# Tuning an antibody Fv against a YraN family protein

The target was a YraN family protein from a Cloacimonadota bacterium, possibly a single domain of it. Every structure and binding effect described here was predicted by computation, not measured.

Target sequence: MINTVAKGTRKEKACADELEERGYITRKSIRVKYQKVDFFGFDVMALAKDGSHMLFVQVKSNRCDMKTRDAIKKLKLPPSIKKEIWIWKDRKYFIKEYYS

Starting Fv: VH: EVQLQESGPSLVKPSQTLSLTCSVTGDSVTSSEWSWIRKFPGNKLEYMGYINAFGSTLYHPSLKSRISITRDTSKNQYYLQLNSVTTEDTATYYCASLDQNVWGAGTTVTVSS VL: DIVLTQSPATLSVTPGDSVSLSCRASQSIFNNLHWYQQKSHESPRLLIKYAKKLESGIPSRFSGSGSGTDFTLSINSVETEDFGMYFCQQDYLRSWTFGGGTKLEIK

Predicted structure:
């Protein structure tokens, strides 16, 4: 399979950049072999620099449907991994939803 | 452009419920996280809580037993209810979306006999 | 609860002075600290995000520094419109708290 490594989307980069401004180390999902390789369905993974927790972030443009919210709410992760949805509104700012 | 406007009574008697409305224009109340914040006499700010786009709420622990934040999607409004108020609840109340950096003008509520 | 302690409580200065306002967090909040200004009868105005990022439309005489637990808002050459209250605010891990505020007033 011919593989073209694609960069993350602009919204995923914007999310990762903001998390790094907040003091996280981030990794974004990438596209490999015409597939997106992600972190259990999340787009961005962030490690707190003190090692105390991680964030798994799903990034959406402008809106997020209830099916996505329900799926993330139901996904069970270790308590040290926090689940979030970031909605990039008009390419200007993120609205953030926190799922324990 | 998103705008927020608080409305409600300016005077509430002790032991009653304080009810405030935030009217949202320029965005849907279901597409963002919406907060209530108050400023006490003496210029202290307190984050009271939020309702997110999913309808889930988070409240300041000191208020958890008597606060409620709800919304009405058909009116594009969200609400604060604070039960069993005392004179210590006298404050200016703001609705806000911190992620959007948008604040209402605030409404001053006095709790007095 | 993450407590933010601001000092001094009041800072009296003459226009043209340069000043620094302190905010100390009770535990590390990394860069999750934001600075607001509030003048009488106005809503809070965001000046600085993430300790150091100047908001669009905010004059460059404002700057922020620090990380972890110790944060500073600096105003280089205070102007008459700068008098008012200054609050730090943190949002680390879904915990939203404000500092007690610093009043910047004319000497």
């Amino acid at each position: 399979m011919i593989n073209t490594v694609a960069k993350g989307t602009r919204k995923e980069k914007a999310c990762a950049d903001e998390l790094e401004e907040r003091g996280y180390i981030t990794r974004k999902s990438i596209r490999v072999k015409y597939q997106k390789v992600d972190f259990f369905g999340f787009d961005v993974m962030a490690l707190a620099k003190d090692g105390s927790h991680m964030l798994f972030v799903q990034v959406k443009s402008n809106r997020c449907d209830m099916k996505t919210r329900d799926a993330i709410k139901k996904l069970k992760l270790p308590p040290s991994i926090k689940k979030e949805i970031w909605i990039w509104k008009d390419r200007k700012y993120f609205i953030k939803e926190y799922y324990s | 452009e998103v705008q927020l406007q608080e409305s409600g009574p300016s005077l509430v008697k002790p032991s009653q419920t304080l009810s405030l409305t935030c009217s949202v224009t320029g965005d849907s109340v279901t597409s963002s996280e919406w907060s209530w914040i108050r400023k006490f006499p003496g210029n202290k700010l307190e984050y009271m809580g939020y309702i997110n786009a999913f309808g889930s709420t988070l409240y300041h622990p000191s208020l958890k037993s008597r606060i409620s934040i709800t919304r009405d999607t058909s009116k594009n409004q969200y609400y604060l209810q604070l039960n069993s108020v005392t004179t210590e609840d006298t404050a200016t109340y703001y609705c806000a979306s911190l992620d959007q950096n948008v604040w209402g003008a605030g409404t001053t509520v006095t709790v007095s006999s | 609860d993450i407590v933010l302690t601001q000092s001094p409580a009041t800072l009296s200065v003459t226009p043209g002075d340069s000043v620094s306002l302190s905010c100390r967090a009770s535990q590390s909040i990394f860069n999750n600290l934001h600075w607001y200004q509030q003048k009488s009868h106005e809503s809070p105005r965001l000046l600085i995000k993430y300790a150091k990022k100047l908001e669009s439309g905010i004059p460059s005489r404002f700057s922020g520094s620090g990380s972890g637990t110790d944060f500073t808002l600096s105003i280089n050459s205070v102007e008459t419109e700068d008098f008012g209250m200054y609050f730090c605010q943190q949002d680390y891990l879904r915990s939203w708290t404000f500092g007690g505020g610093t009043k910047l007033e004319i000497k």

Residues are numbered sequentially along each chain, without an antibody numbering scheme.

In the starting design, VL Asn31, Asn32, Tyr50 and Lys53 made polar contacts with the target helix bearing Glu18, Glu21 and Arg22. VL Phe30 lay against neighbouring loops, and CDR-L3 touched target His53 and Tyr98. VH met the target strand carrying Tyr93, Ile95 and Lys96, and reached target Met66 and Arg69 through Phe54.

## 1. Variant at VH 54, VL 31 and VL 94

With VH p.Phe54Trp, VL p.Asn31Phe and VL p.Arg94Thr, the complex was predicted to form less readily. No reliable pose emerged. VL Asn31 had hydrogen-bonded to the target backbone at Glu21 and Arg22, which a phenylalanine side chain cannot do. Enlarging VH 54 beside target Arg69, or shortening VL 94 beside target Tyr98, may also have mattered.

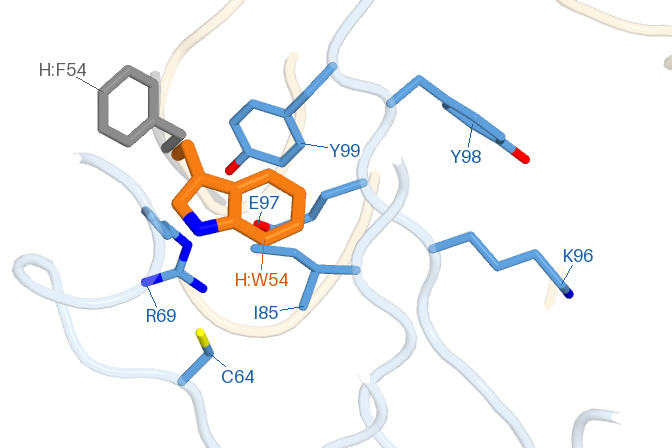
VH p.Phe54Trp near target Arg69 and Glu97, overlaid on the earlier pose, with the old side chain gray, the new one orange and target residues blue. These views use one predicted model apiece and draw its polar contacts as dashes; the text counts only contacts that most of the models share.

## 2. Variant at VL 32, 92 and 93

The model suggested that VL p.Asn32Lys, p.Tyr92Ser and p.Leu93Val lowered affinity. The variant could not be placed confidently. Asn32 had hydrogen-bonded to target Arg22, which might repel a lysine, while the other changes shrank both side chains resting on target His53.

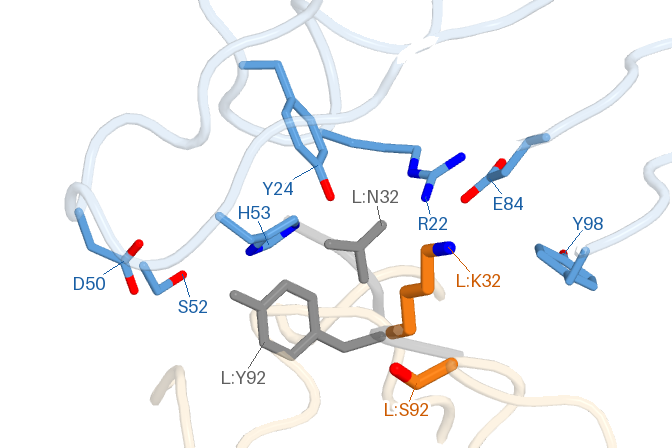
VL p.Asn32Lys and p.Tyr92Ser near target Arg22, Tyr24 and His53.

## 3. Variant at VH 53 and VL 91

The takeaway for VH p.Ala53Pro with VL p.Asp91Glu was that predicted binding held steady. Proline packed against target Glu97, which alanine had only grazed, and VH Glu33 gained contact with target Tyr98. The longer acid at VL 91 merely brushed target Arg22 and Lys96. Neither change was kept.

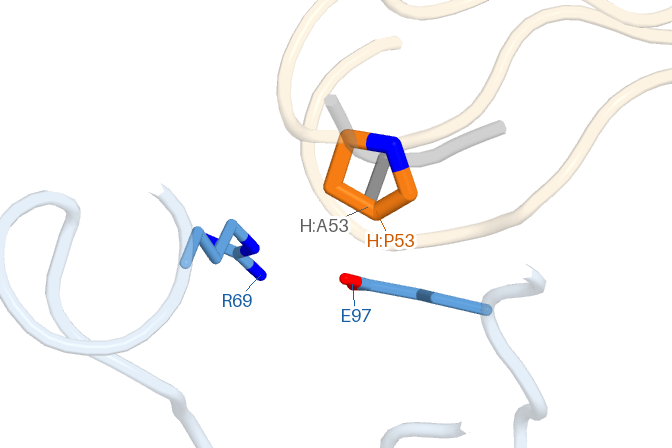
VH p.Ala53Pro beside target Arg69 and Glu97.

## 4. Variant at VH 31, VH 33 and VL 92

Computationally, the binder carrying VH p.Ser31Phe, VH p.Glu33Asp and VL p.Tyr92Val bound less favorably than the running best, still the starting design. Its pose was uncertain. The original VH residues had only skimmed the target, whereas VL Tyr92 had packed on target His53. Removing that ring was a plausible but unisolated cause.

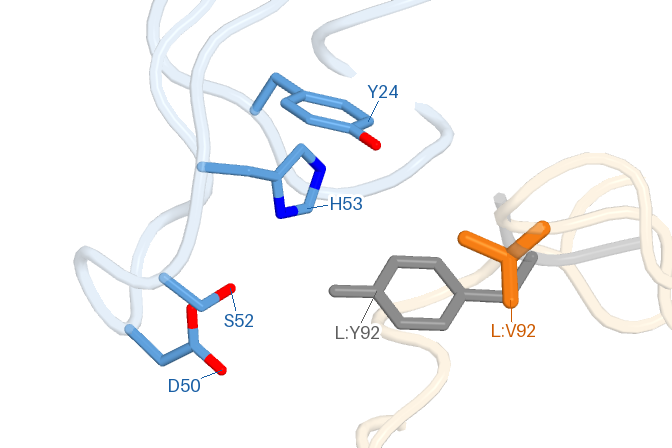
VL p.Tyr92Val near target Tyr24 and His53, overlaid on the earlier pose.

## 5. Variant at VH 27 and VL 30

With VH p.Asp27Leu and VL p.Phe30Arg, the modelled complex formed less readily and lacked a dependable pose. VH Asp27 had made no lasting contact. VL Phe30 had covered target Gly23, Ala48, Lys49 and Asp50, a patch that perhaps suited a nonpolar side chain better than a charged one.

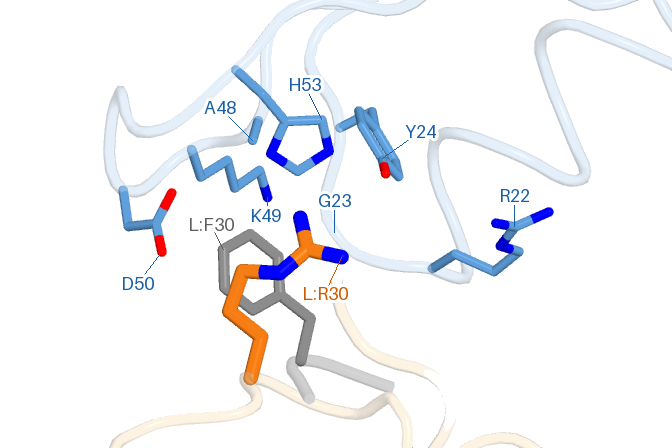
VL p.Phe30Arg near target Gly23, Ala48, Lys49 and Asp50.

## 6. Variant at VL 53 and 96

The model suggested that VL p.Lys53Arg with p.Trp96Phe left affinity far higher, and this became the running best. The contacts did not explain so large a gain. Arg53 only grazed target Glu21, where lysine had formed a salt bridge, and Phe96 lost tryptophan's contact with target Tyr98.

Elsewhere, VL Phe30 gained target Tyr24 and His53, and VL Asn31 hydrogen-bonded to the target Arg22 backbone. VH lost its salt bridge to target Lys96 and its hold on Tyr93. The Fv may have settled differently, but neither change could be credited alone.

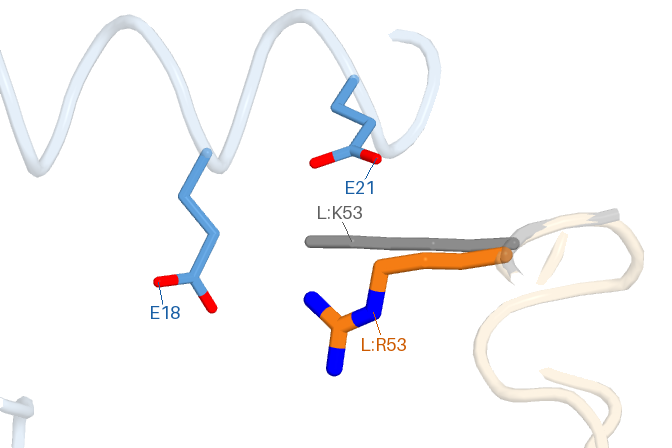
VL p.Lys53Arg beside target Glu18 and Glu21, with the old binder laid onto the new pose.

## 7. Variant at VL 30

For VL p.Phe30Leu, the takeaway was that predicted binding improved. Leucine kept contact with target Gly23, Tyr24, Ala48 and Asp50 but gave up His53, and VL Leu93 left target Lys82. Next door, VL Asn31 regained its starting contacts with target Glu21 and Arg22. The smaller hydrophobic side chain probably let CDR-L1 sit better against the helix end. This became the running best.

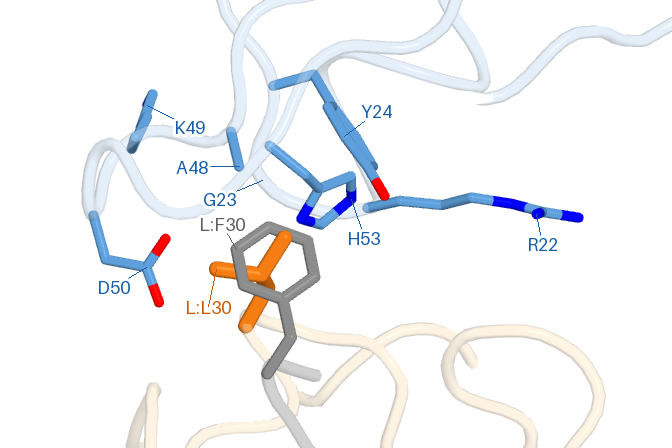
VL p.Phe30Leu among target Gly23, Tyr24, Ala48, Asp50 and His53.

## 8. Variant at VH 31, VH 52 and VL 31

Computationally, the binder carrying VH p.Ser31Asp, VH p.Asn52Met and VL p.Asn31Arg bound comparably to the running best, which stayed in place. VH Asp31 remained peripheral, while Met52 added packing on target Glu97 and Tyr98. VL Arg31 preserved asparagine's bonds to the target backbone and added one at Glu20. However, it approached the like-charged target Lys49, and VL Asn32 lost a hydrogen bond, so gains and losses may have cancelled.

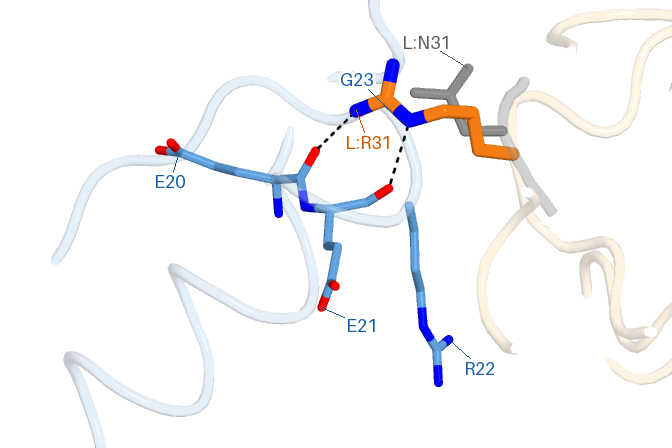
VL p.Asn31Arg beside target Glu20, Glu21 and Arg22.

## 9. Variant at VL 30, 32 and 53

With VL p.Leu30Phe, p.Asn32Asp and p.Arg53Lys, the complex was predicted to form less readily. Restoring Phe30 reversed the previous gain in contacts at VL Asn31. Asp32 lost touch with target Arg22 despite their opposite charges. Lys53 formed a salt bridge to target Glu21, but in the running best Arg53 now both bridged to that residue and packed against it. Any of the three could have contributed.

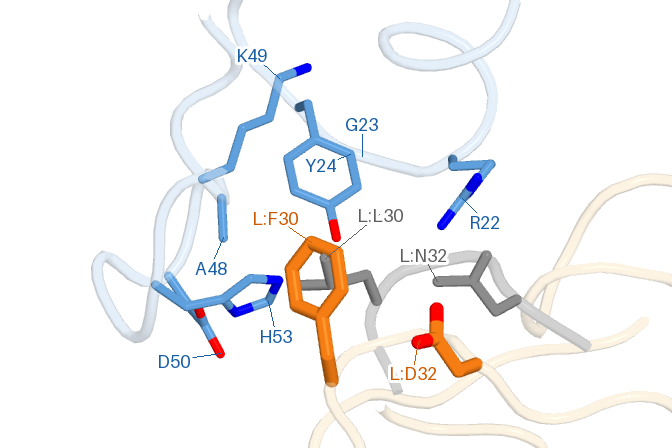
VL p.Leu30Phe and p.Asn32Asp near target Arg22, Tyr24 and His53.

## 10. Variant at VL 31 and 32

The model suggested that VL p.Asn31Arg with p.Asn32Val left affinity about where it was. Arg31 again reached the target backbone at Glu20. Val32 packed on target Arg22 but could not supply asparagine's hydrogen bond to its backbone. The running best was retained.

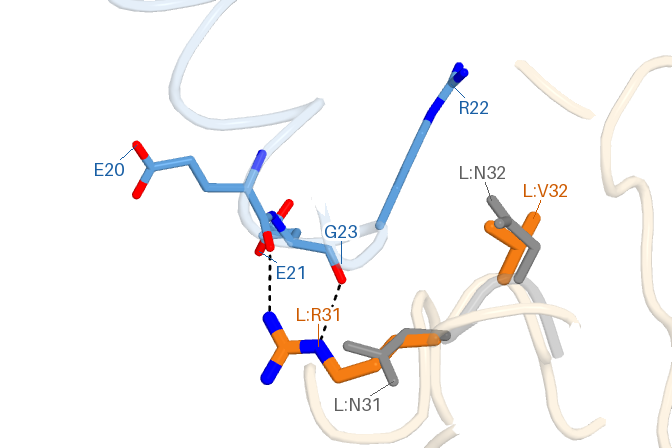
VL p.Asn31Arg and p.Asn32Val beside target Glu20, Glu21 and Arg22.

## 11. Variant at VH 98 and VL 32

The takeaway for VH p.Leu98Gln with VL p.Asn32Val was little movement in predicted binding, and neither was adopted. VH 98 made no consistent contact as either residue. Valine again preserved packing on target Arg22, suggesting that the hydrogen bond from VL 32 was dispensable.

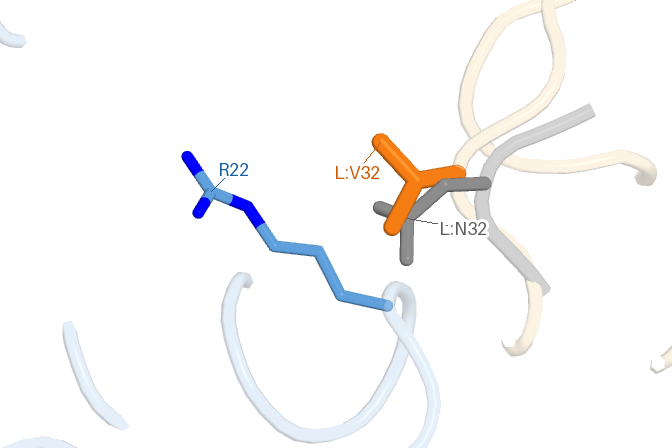
VL p.Asn32Val beside target Arg22.

## 12. Variant at VH 27, VH 30 and VL 50

Computationally, the binder carrying VH p.Asp27Tyr, VH p.Thr30Val and VL p.Tyr50Arg bound far less favorably than the running best. No trustworthy pose was found. The VH positions had contributed little contact, but VL Tyr50 had lain across target Glu18, Glu21 and Arg22, hydrogen-bonding to Glu18 and Arg22. Trading that ring for a positive charge beside Arg22 was the likeliest cause, though it was not tested alone.

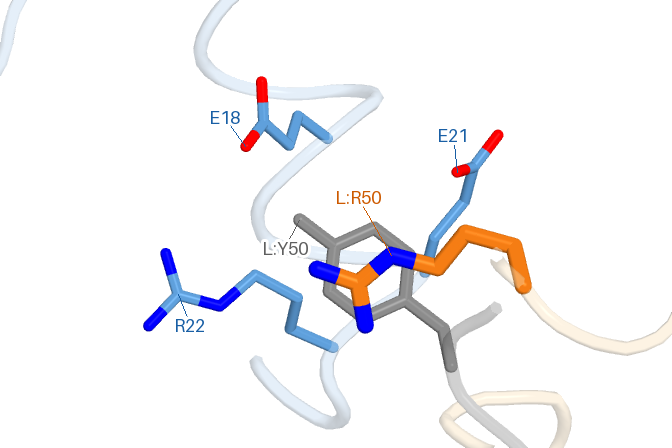
VL p.Tyr50Arg near target Glu18, Glu21 and Arg22.

## 13. Variant at VH 32 and 98

With VH p.Ser32Asp and p.Leu98Gln, the modelled complex formed about as readily as before. Aspartate, like serine, only brushed target Tyr93 and Ile95, and position 98 again made no stable contact. Both changes were left behind.

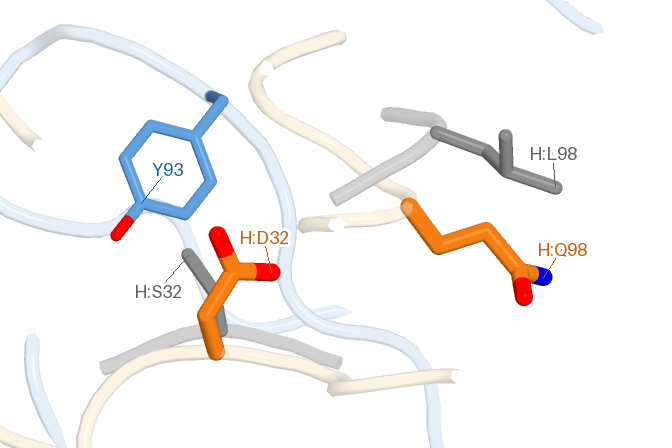
VH p.Ser32Asp and p.Leu98Gln, shown with target Tyr93.

## 14. Variant at VL 53

The model suggested that VL p.Arg53Phe lowered affinity. Phenylalanine still packed on target Glu21 but could not form the salt bridge, and a new bridge from VL Asp91 to target Arg22 apparently did not compensate. This single change pointed to the value of positive charge at VL 53.

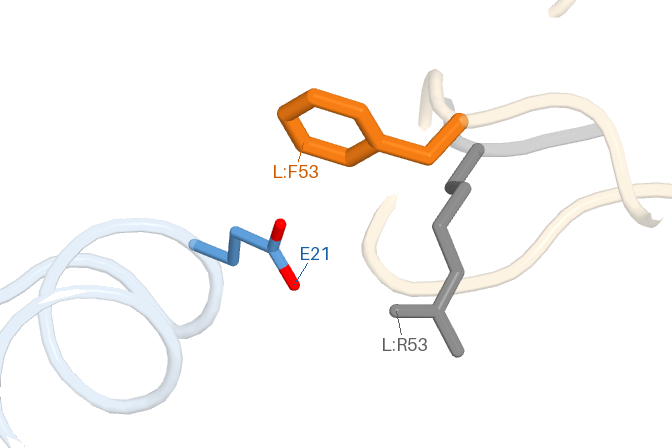
VL p.Arg53Phe beside target Glu21.

## 15. Variant at VH 53, 54 and 58

For VH p.Ala53Pro, p.Phe54Ser and p.Leu58Arg, the takeaway was improved predicted binding, and all three were kept. Pro53 packed on target Ile95, as alanine had. Ser54 gave up phenylalanine's packing on target Ile95 and Glu97, but retained Arg69 and hydrogen-bonded to Glu97 through its own backbone. Arg58 just reached target Tyr98.

VH Asp27 also gained a salt bridge to target Lys89, while VH Asn52 and Asp99 packed on target Glu97 and Ile95, respectively. A slimmer CDR-H2 may have fitted the strand better, although no change was isolated.

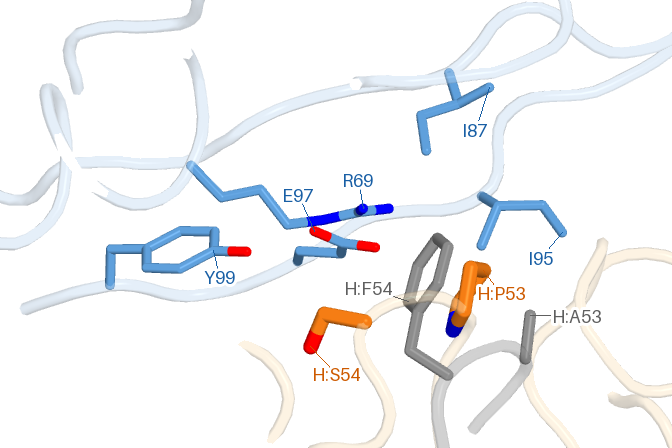
VH p.Phe54Ser and p.Ala53Pro near target Arg69, Ile95 and Glu97.

## The resulting design

Variant 15 was the best overall, with a confidently modelled interface and predicted binding far better than the start. It carried VL p.Phe30Leu, p.Lys53Arg and p.Trp96Phe, plus VH p.Ala53Pro, p.Phe54Ser and p.Leu58Arg.

Final Fv: VH: EVQLQESGPSLVKPSQTLSLTCSVTGDSVTSSEWSWIRKFPGNKLEYMGYINPSGSTRYHPSLKSRISITRDTSKNQYYLQLNSVTTEDTATYYCASLDQNVWGAGTTVTVSS VL: DIVLTQSPATLSVTPGDSVSLSCRASQSILNNLHWYQQKSHESPRLLIKYAKRLESGIPSRFSGSGSGTDFTLSINSVETEDFGMYFCQQDYLRSFTFGGGTKLEIK

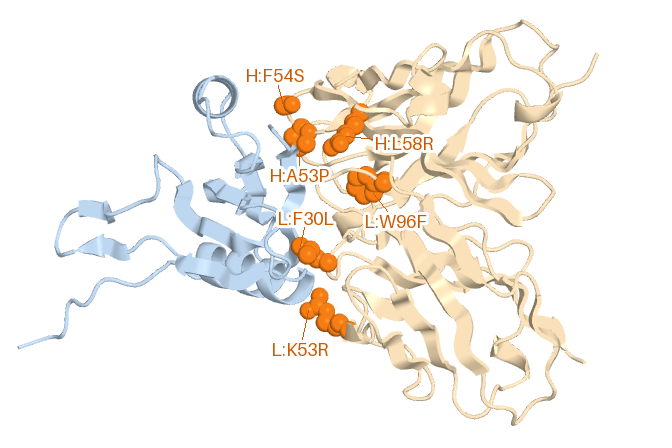
The whole final complex, with the target pale blue, the binder pale orange and side chains differing from the start as orange spheres.

## What this target wants from a binder

The predictions favored a VL grip on the target helix, with tyrosine at VL 50 across Glu18, Glu21 and Arg22, and a positive side chain at VL 53 facing Glu21. At VL 30, leucine suited the patch around target Tyr24 and Ala48 better than phenylalanine. VL 31 accepted asparagine or arginine, both able to hydrogen-bond to the target backbone, and VL 32 accepted small, uncharged asparagine or valine.

In the best model, VL Tyr92 held target His53, and VH Asp27, Asp99 and Gln100 paired with target Lys89, Lys96 and Tyr93, respectively. Compact residues at VH 53 and 54 lay along target Ile95 and Glu97. These were features of the favored design rather than separately tested requirements.

The clearest things to avoid were phenylalanine at VL 30 and an uncharged ring at VL 53. Arginine at VL 30 or 50, phenylalanine at VL 31, a charge at VL 32 and a small residue at VL 92 also accompanied weaker predicted binding, though always alongside other changes.